# A nanobody against an anti-sigma factor antagonist

The target is an anti-sigma factor antagonist from Planctomycetia, possibly a single domain of that protein.

Target sequence: MQVNVEQFGDVAVARVEADYLDASNEEDLRRELAPTLASFRKIVLDLGRIQFMDSRGCGVILSCLKQLAGAGGDLKLCRPTPPVRSVFTMIRLHKICEILDTAEEAVRAFQTGT

Starting nanobody: QVQLVESGGGLVQSGDSLRLSCTASGRISDFNAVGWYRQAPGKRRELVADIDGGLPPRYADSVKGRFTISRDNTKDTVYLQMNSLKPEDTAVYYCNAYNLLEDEDYWGKGTQVTVSS

The two are predicted to dock like this:
């Protein structure tokens, strides 16, 4: 699994280059994100390639959010596909993590303090 | 803390069937995912089958068509029906339950399955 990271000021945009996120690859994502989580407190996770996500995939997202919140930072998500958005709504992730349609919107949300 | 207790392992011959059971001390329906993993000597633990939310059951390629996972929420039990067993299925089989909000796994102590030629 590859994660492509672009920096916009103090915000990192991490794009997950996989078609799914589940029990088979979630540990790889945790490993690939670790350097970014150590270096940035404002992270956007771009999920635009993900067509399928199970509970363990969601667990990676929650773990990242907990780690960033503990460090005084935050996690925002962008570009969820329809099936992924349905999962996020079902677990009420939108109540604790901002989910945006584009990476640009997510970066701007950090810049406006929302 | 939730405890998971596996049963149904044993020594069988190639081609035989076994049914593993895993009973939870709490409500199995409270977990987002439940499943079976196995570990052979000298190998990493690998997913065998799981049930995750409303998704179809998922199987490792090596067991597709031979193994069937199911659960009974009224008995707080997860089953693994293992048909057409092969020597390469020999392993310790572990029950697993995953809590999403806590990002925590709960593991049983395992049950040995040994398949002789």
């Amino acid at each position: 699994m590859q994660v492509n990271v672009e920096q916009f000021g103090d915000v990192a945009v991490a794009r997950v280059e996989a078609d799914y996120l589940d029990a088979s690859n979630e540990e790889d994502l945790r490993r690939e994100l670790a350097p970014t989580l150590a270096s940035f407190r404002k992270i956007v996770l771009d999920l635009g390639r993900i067509q399928f996500m199970d509970s363990r995939g969601c667990g990676v997202i929650l773990s990242c959010l907990k780690q960033l919140a503990g460090a005084g930072g935050d996690l925002k998500l962008c570009r969820p596909t329809p099936p992924v958005r349905s999962v996020f709504t079902m677990i009420r992730l939108h109540k604790i993590c901002e989910i945006l349609d584009t990476a640009e919107e997510a970066v701007r949300a950090f810049q406006t303090g929302t | 803390q939730v405890q998971l207790v596996e049963s149904g392992g044993g020594l069988v011959q190639s081609g035989d069937s076994l049914r593993l059971s895993c009973t939870a001390s709490g409500r199995i329906s409270d977990f987002n995912a439940v499943g079976w993993y196995r570990q052979a000597p000298g190998k990493r633990r690998e997913l065998v089958a799981d049930i995750d939310g409303g998704l179809p059951p998922r199987y490792a390629d090596s067991v597709k068509g031979r193994f069937t996972i199911s659960r009974d929420n009224t008995k707080d039990t997860v089953y693994l029906q293992m048909n057409s067993l092969k020597p390469e299925d020999t392993a310790v089989y572990y029950c697993n339950a995953y809590n999403l909000l806590e990002d925590e796994d709960y593991w049983g102590k395992g049950t040995q399955v040994t398949v002789s030629s």

The structures and binding effects described here are computed estimates that would need testing in the laboratory. Residues are numbered sequentially along each chain, not by an antibody convention.

The starting design sits around the target's Asp54, Ser55 and Arg56, where a loop enters a helix. In the binder's CDR2 loop, Asp52 hydrogen-bonds to target Ser55, Leu55 rests against target Phe52 and Asp54, and Arg58 pairs with target Asp22 and Asp54. In CDR3, Asn96, Tyr98 and Asp105 gather around target Arg56, Leu100 meets target Cys58, Leu62 and Ile91, and Asp103 pairs with target Arg30. Each round edits the best design so far, called the parent, and is judged against it.

Round 1. The edits are Arg58 to Trp and Asp103 to His. In the parent, Arg58 forms salt bridges with target Asp22 and Asp54, and Asp103 with target Arg30. Were the binder to take on both edits, the predicted result would be a large loss of binding. The variant cannot be placed reliably on the target. Losing charge pairs in both loops at once is a plausible cause, and the parent stays.

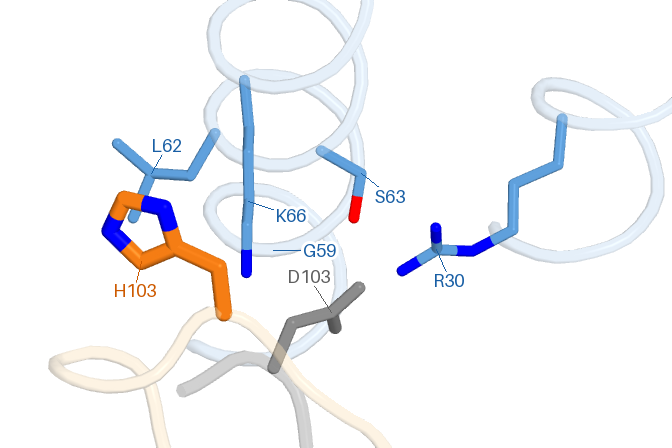
Asp103 to His near target Arg30, Leu62 and Lys66, with the old side chain gray, the new one orange and target residues blue. Throughout, dashed lines are the polar contacts of just the one model drawn; the text counts only contacts that most of the models share.

Round 2. Gly54 to Leu and Pro57 to Ile alter CDR2 residues that have no lasting contact with the target. The variant's predicted affinity is higher than the parent's, and both edits are carried forward. The binder shifts, and Leu54 settles against target Ser55, Met90 and Ile91, while Ile57 makes no consistent contact. Binder Arg58 gives up its bridge to target Asp54 and comes against target Phe52. Covering a hydrophobic patch with leucine probably helps, although removing the proline may also reshape the loop.

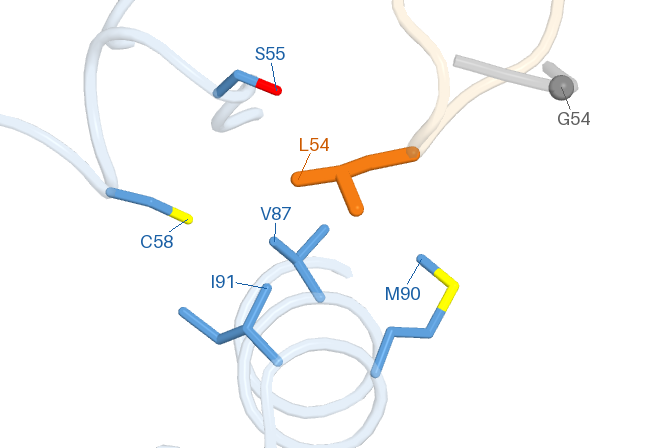
Gly54 to Leu near target Ser55, Met90 and Ile91, with the old binder laid onto the new pose.

Round 3. Asp52 to Ala is paired with Asp103 to Ser. Binder Asp52 hydrogen-bonds to the side chain and backbone of target Ser55, despite lying near the like charge of target Asp54, and Asp103 pairs with target Arg30. The prediction places the variant far below the parent, which is kept. No dependable pose emerges. The lost polar contacts may be worth more than any relief from repulsion.

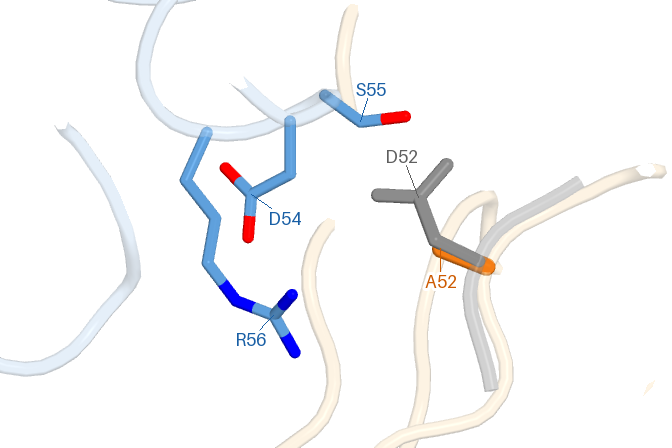
Asp52 to Ala near target Asp54, Ser55 and Arg56, with the variant laid onto the parent's pose.

Round 4. Asp52 to Tyr and Asp103 to Thr replace the same partners of target Ser55 and Arg30. Between variant and parent, the advantage in predicted binding goes to the parent by a wide margin. The new contacts are uncertain. Both new side chains carry hydroxyls, but these may be poor substitutes for carboxylates, and tyrosine may be too bulky for the site.

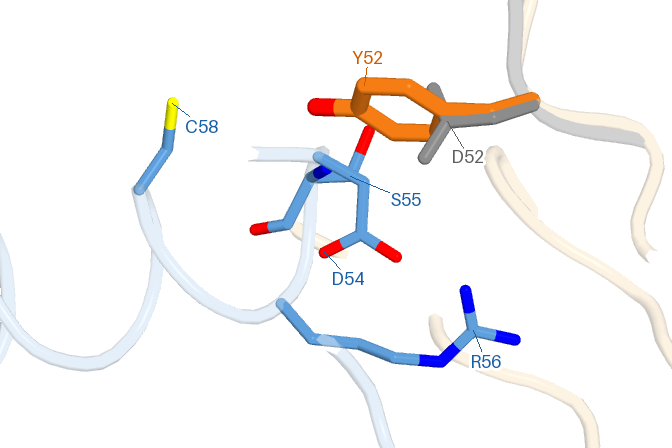
Asp52 to Tyr near target Asp54, Ser55, Arg56 and Cys58, with the variant laid onto the parent's pose.

Round 5. Consider Asp52 to Gln with Asp105 to Glu. The first aspartate holds target Ser55, and the second now lies near the like charge of target Glu26. Relative to the parent, expected affinity is sharply lowered, and the pair is dropped. The variant has no trustworthy placement. One possibility is that a long, neutral amide suits the start of a helix less well than a short carboxylate, though this round alone cannot separate the edits.

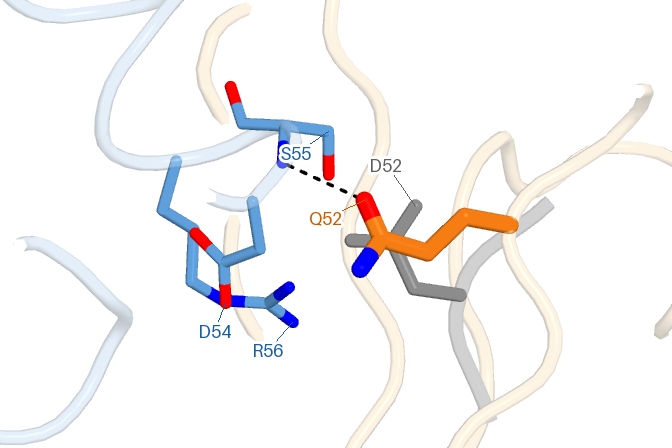
Asp52 to Gln beside target Asp54, Ser55 and Arg56.

Round 6. Asp50 to Asn neutralizes a CDR2 residue that bridges to target Arg56 while sitting close to target Asp54. The predicted effect on binding is about neutral, so the parent stands. Asn50 only grazes target Ala23 and Asp54, and framework Tyr37 gains a hydrogen bond to target Arg56. An attraction and a repulsion disappear together and may roughly cancel.

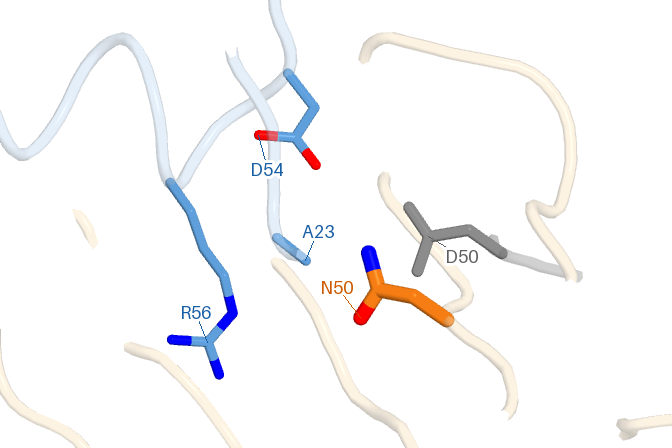
Asp50 to Asn beside target Ala23, Asp54 and Arg56.

Round 7. The edits are Tyr98 to Asn and Asp103 to Lys, both in CDR3. The tyrosine lies against target Ser55 and Arg56, and the aspartate pairs with target Arg30. Were the binder to adopt them, modelled binding would fall steeply, so neither is kept. Asn98 still meets target Arg56 but loses Ser55, and Lys103 has only a backbone hydrogen bond to target Arg30. Reduced packing and a positive charge near an arginine could each contribute.

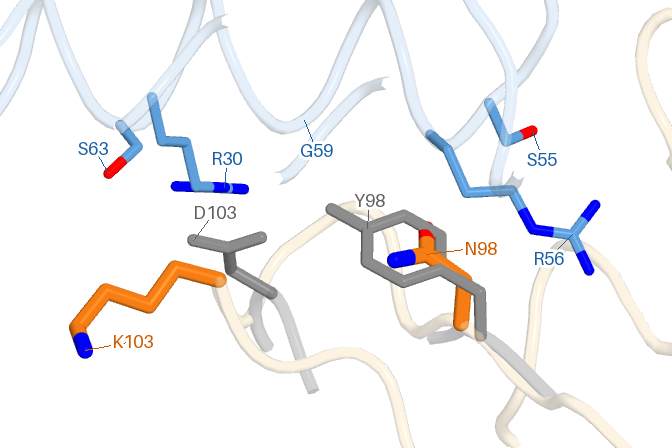
Tyr98 to Asn and Asp103 to Lys, with target Arg30, Ser55 and Arg56.

Round 8. Asp50 to Arg reverses a charge beside target Asp54 and Arg56, while Leu100 to Phe enlarges a side chain touching target Cys58 and Leu62. The variant's computed affinity is far lower than that of the parent, which remains. Its position on the target is unresolved. Since neutral asparagine is tolerated at binder position 50, arginine's bulk or its repulsion of target Arg56 may be responsible, as may crowding by the phenyl ring.

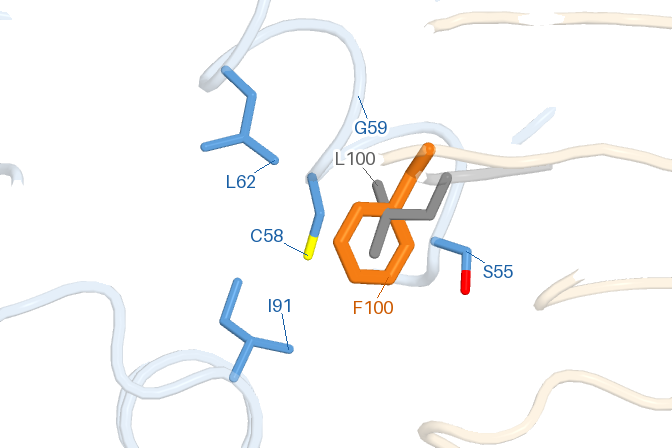
Leu100 to Phe near target Cys58, Leu62 and Ile91.

Round 9. Asp105 to Glu is made alone, lengthening the CDR3 acid near target Glu26. The calculation places it above the parent, and it is carried forward. Glu105 forms a salt bridge with target Arg56, although it lies near target Glu26 and Glu27. Its extra reach probably wins enough attraction to outweigh those acidic neighbours. This also points to Gln52 as the likely liability in round 5.

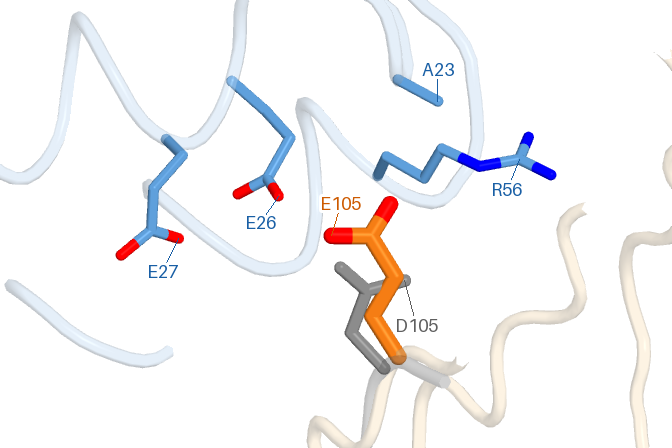
Asp105 to Glu among target Ala23, Glu26, Glu27 and Arg56.

Round 10. Leu55 to Ile reshapes the residue against target Phe52 and Asp54, and Glu105 to Ser removes the acid near target Arg56, Glu26 and Glu27. In predicted binding, the advantage goes to the variant, which becomes the parent. Ile55 keeps the same partners, while Ser105 just brushes target Glu26. The salt bridge thus appears dispensable. Relief of repulsion or a better fit of isoleucine could explain the gain, but neither is tested alone.

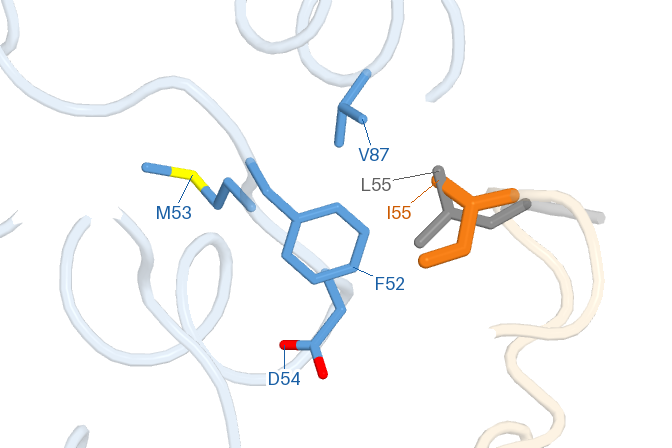
Leu55 to Ile near target Phe52, Met53, Asp54 and Val87.

Round 11. Consider Leu54 to Gly with Ser105 to Glu, both returns to earlier residues. The leucine contacts target Ser55 and Ile91, and the serine scarcely reaches target Glu26. Predicted affinity is greatly lowered, and the parent is retained. Gly54 has only a glancing contact with target Met90, while Glu105 regains its bridge to target Arg56. Because glutamate served well before, the missing leucine is the likelier cause, though both edits may matter.

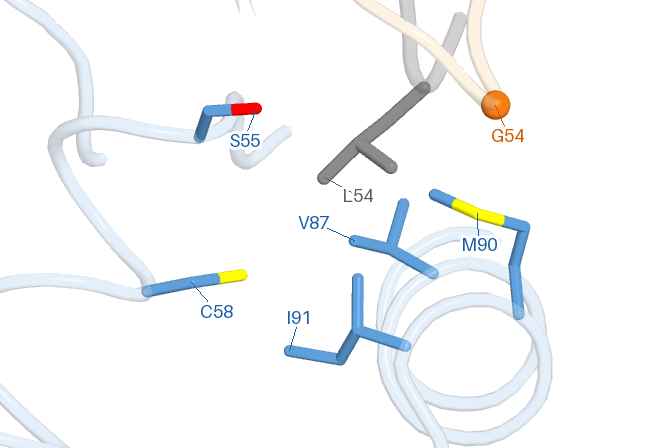
Leu54 to Gly near target Ser55, Met90 and Ile91.

Round 12. Asp52 to Gln changes the partner of target Ser55, and Arg58 to Val replaces a residue that bridges to target Asp22 and leans on target Phe52. The computed effect on binding is strongly negative, and both are discarded. Gln52 hydrogen-bonds to target Asp54 and Ser55, but Val58 hardly reaches target Asp22 and Ser24. The binder shifts, and its Tyr37 leaves target Ala23 and Ser24. Glutamine may keep its hydrogen bonds at the expense of the surrounding fit, and valine's lost contacts may add to the cost.

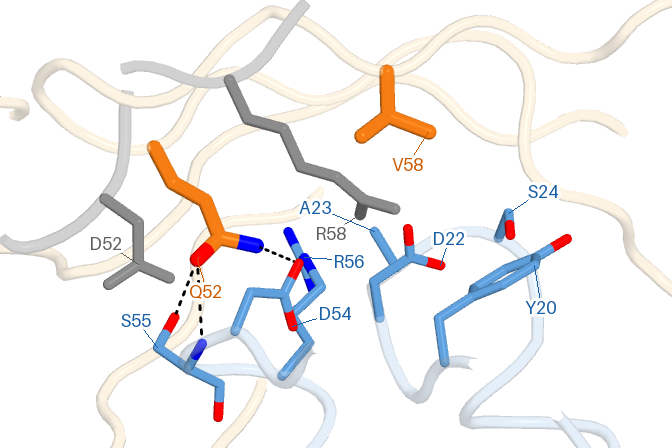
Asp52 to Gln and Arg58 to Val, with target Asp22, Ser24, Asp54 and Ser55.

Round 13. Val34 to Pro alters a CDR1 residue in faint contact with target Arg56. Were the binder to take this edit, a large loss of binding would be expected, so valine stays. Pro34 has no persistent target contact, and binder Asn32 and Leu100 both lose hold of target Ser55. Proline restricts the backbone and lacks an amide hydrogen, so it probably disturbs the structure supporting those residues.

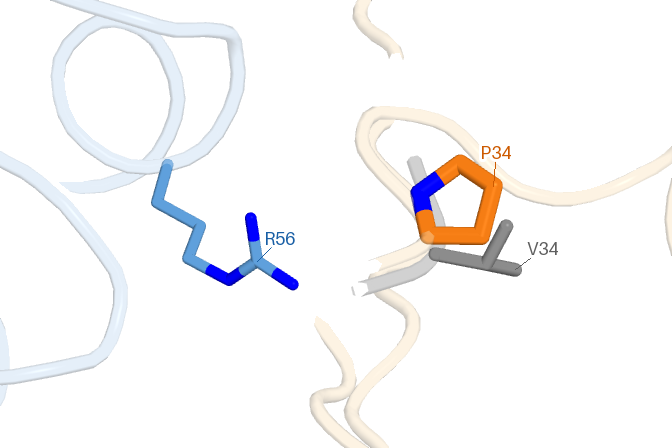
Val34 to Pro near target Arg56.

Round 14. Tyr98 to Phe removes the hydroxyl from the ring lying on target Ser55 and Arg56. The variant's predicted affinity is similar to the parent's, and tyrosine is retained. Phe98 makes the same contacts, which suggests that the ring does the work and the hydroxyl adds little.

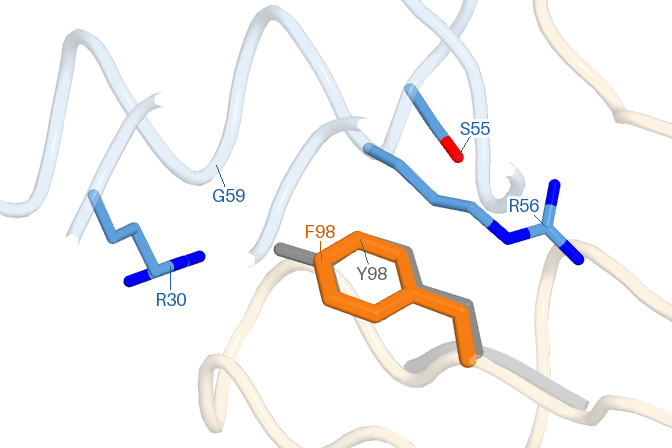
Tyr98 to Phe near target Ser55, Arg56 and Gly59.

Round 15. Asn96 to Asp puts a charge on a CDR3 residue that hydrogen-bonds to target Arg56. The prediction ranks it far below the parent, and it is not kept. Asp96 forms a salt bridge with that arginine, so the contacts do not explain the loss. Perhaps stripping water from a carboxylate costs more than the bridge repays, particularly with binder Asp50 already engaging the same arginine.

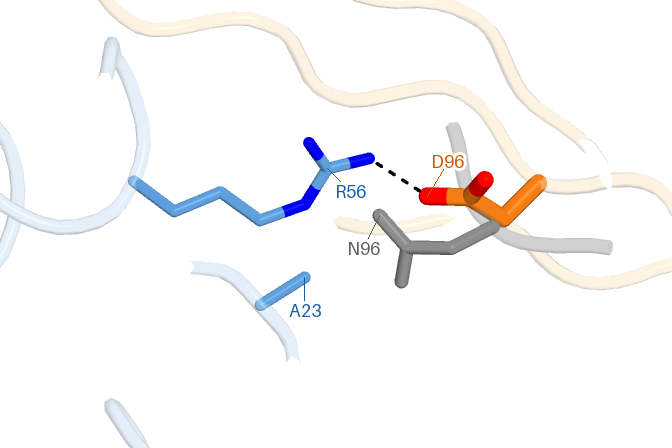
Asn96 to Asp beside target Ala23 and Arg56.

Round 16. The edits are Gly53 to Leu and Arg58 to Asn. The glycine lightly touches target Met90, and the arginine engages target Asp22 and Phe52. In predicted binding, variant and parent roughly tie, and the parent stays. Leu53 finds no regular partner, while Asn58 keeps contact with target Phe52 without the salt bridge. That bridge seems inessential here, unless the leucine compensates indirectly.

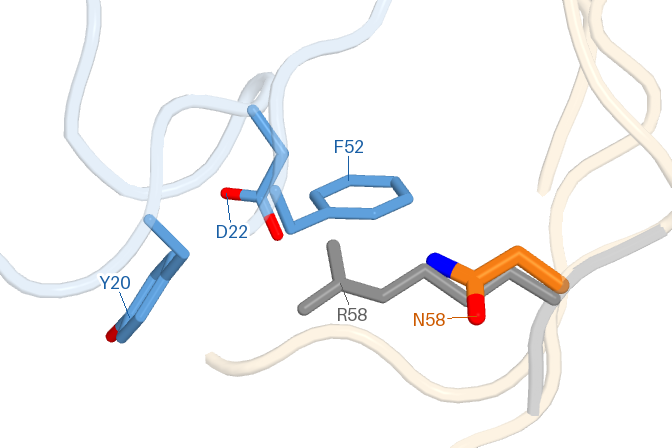
Arg58 to Asn near target Tyr20, Asp22 and Phe52.

The best design is that of round 10, predicted to bind far better than the start. Its net edits are Gly54 to Leu, Leu55 to Ile, Pro57 to Ile and Asp105 to Ser.

Final nanobody: QVQLVESGGGLVQSGDSLRLSCTASGRISDFNAVGWYRQAPGKRRELVADIDGLIPIRYADSVKGRFTISRDNTKDTVYLQMNSLKPEDTAVYYCNAYNLLEDESYWGKGTQVTVSS

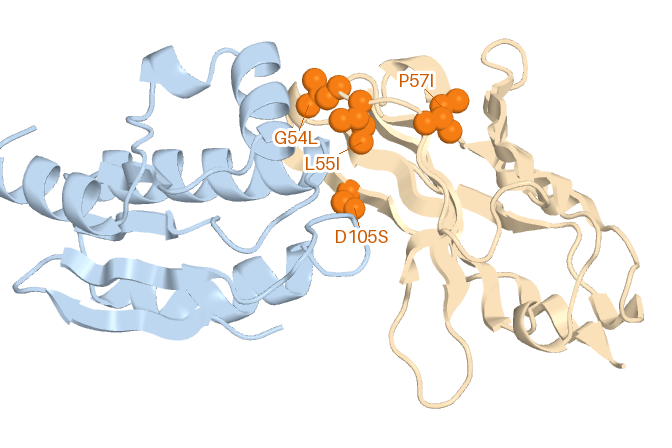
The final complex, with the target pale blue, the binder pale orange and side chains that differ from the start as orange spheres.

The predictions favor a binder that surrounds target Ser55 and Arg56 with a short carboxylate at position 52, a neutral amide at 96 and an aromatic ring, Tyr or Phe, at 98. Around this centre they favor aliphatic side chains: Leu54 against target Ile91, Ile or Leu at 55 against target Phe52, and Leu100 against target Cys58. Binder Asp103 is worth keeping opposite target Arg30, since every variant lacking it fares much worse, although each carries a second edit. At binder position 58, contact with target Phe52 may matter more than charge, and at 105 a small neutral residue is compatible with the target's nearby glutamates.

The predictions disfavor Pro34 and Asp96 in the binder and, on the less direct evidence of paired edits, replacing Asp52, removing Leu54 or combining Arg50 with Phe100. An added salt bridge is no guarantee of better predicted binding, as bridges to the same target Arg56 accompany both gains and losses.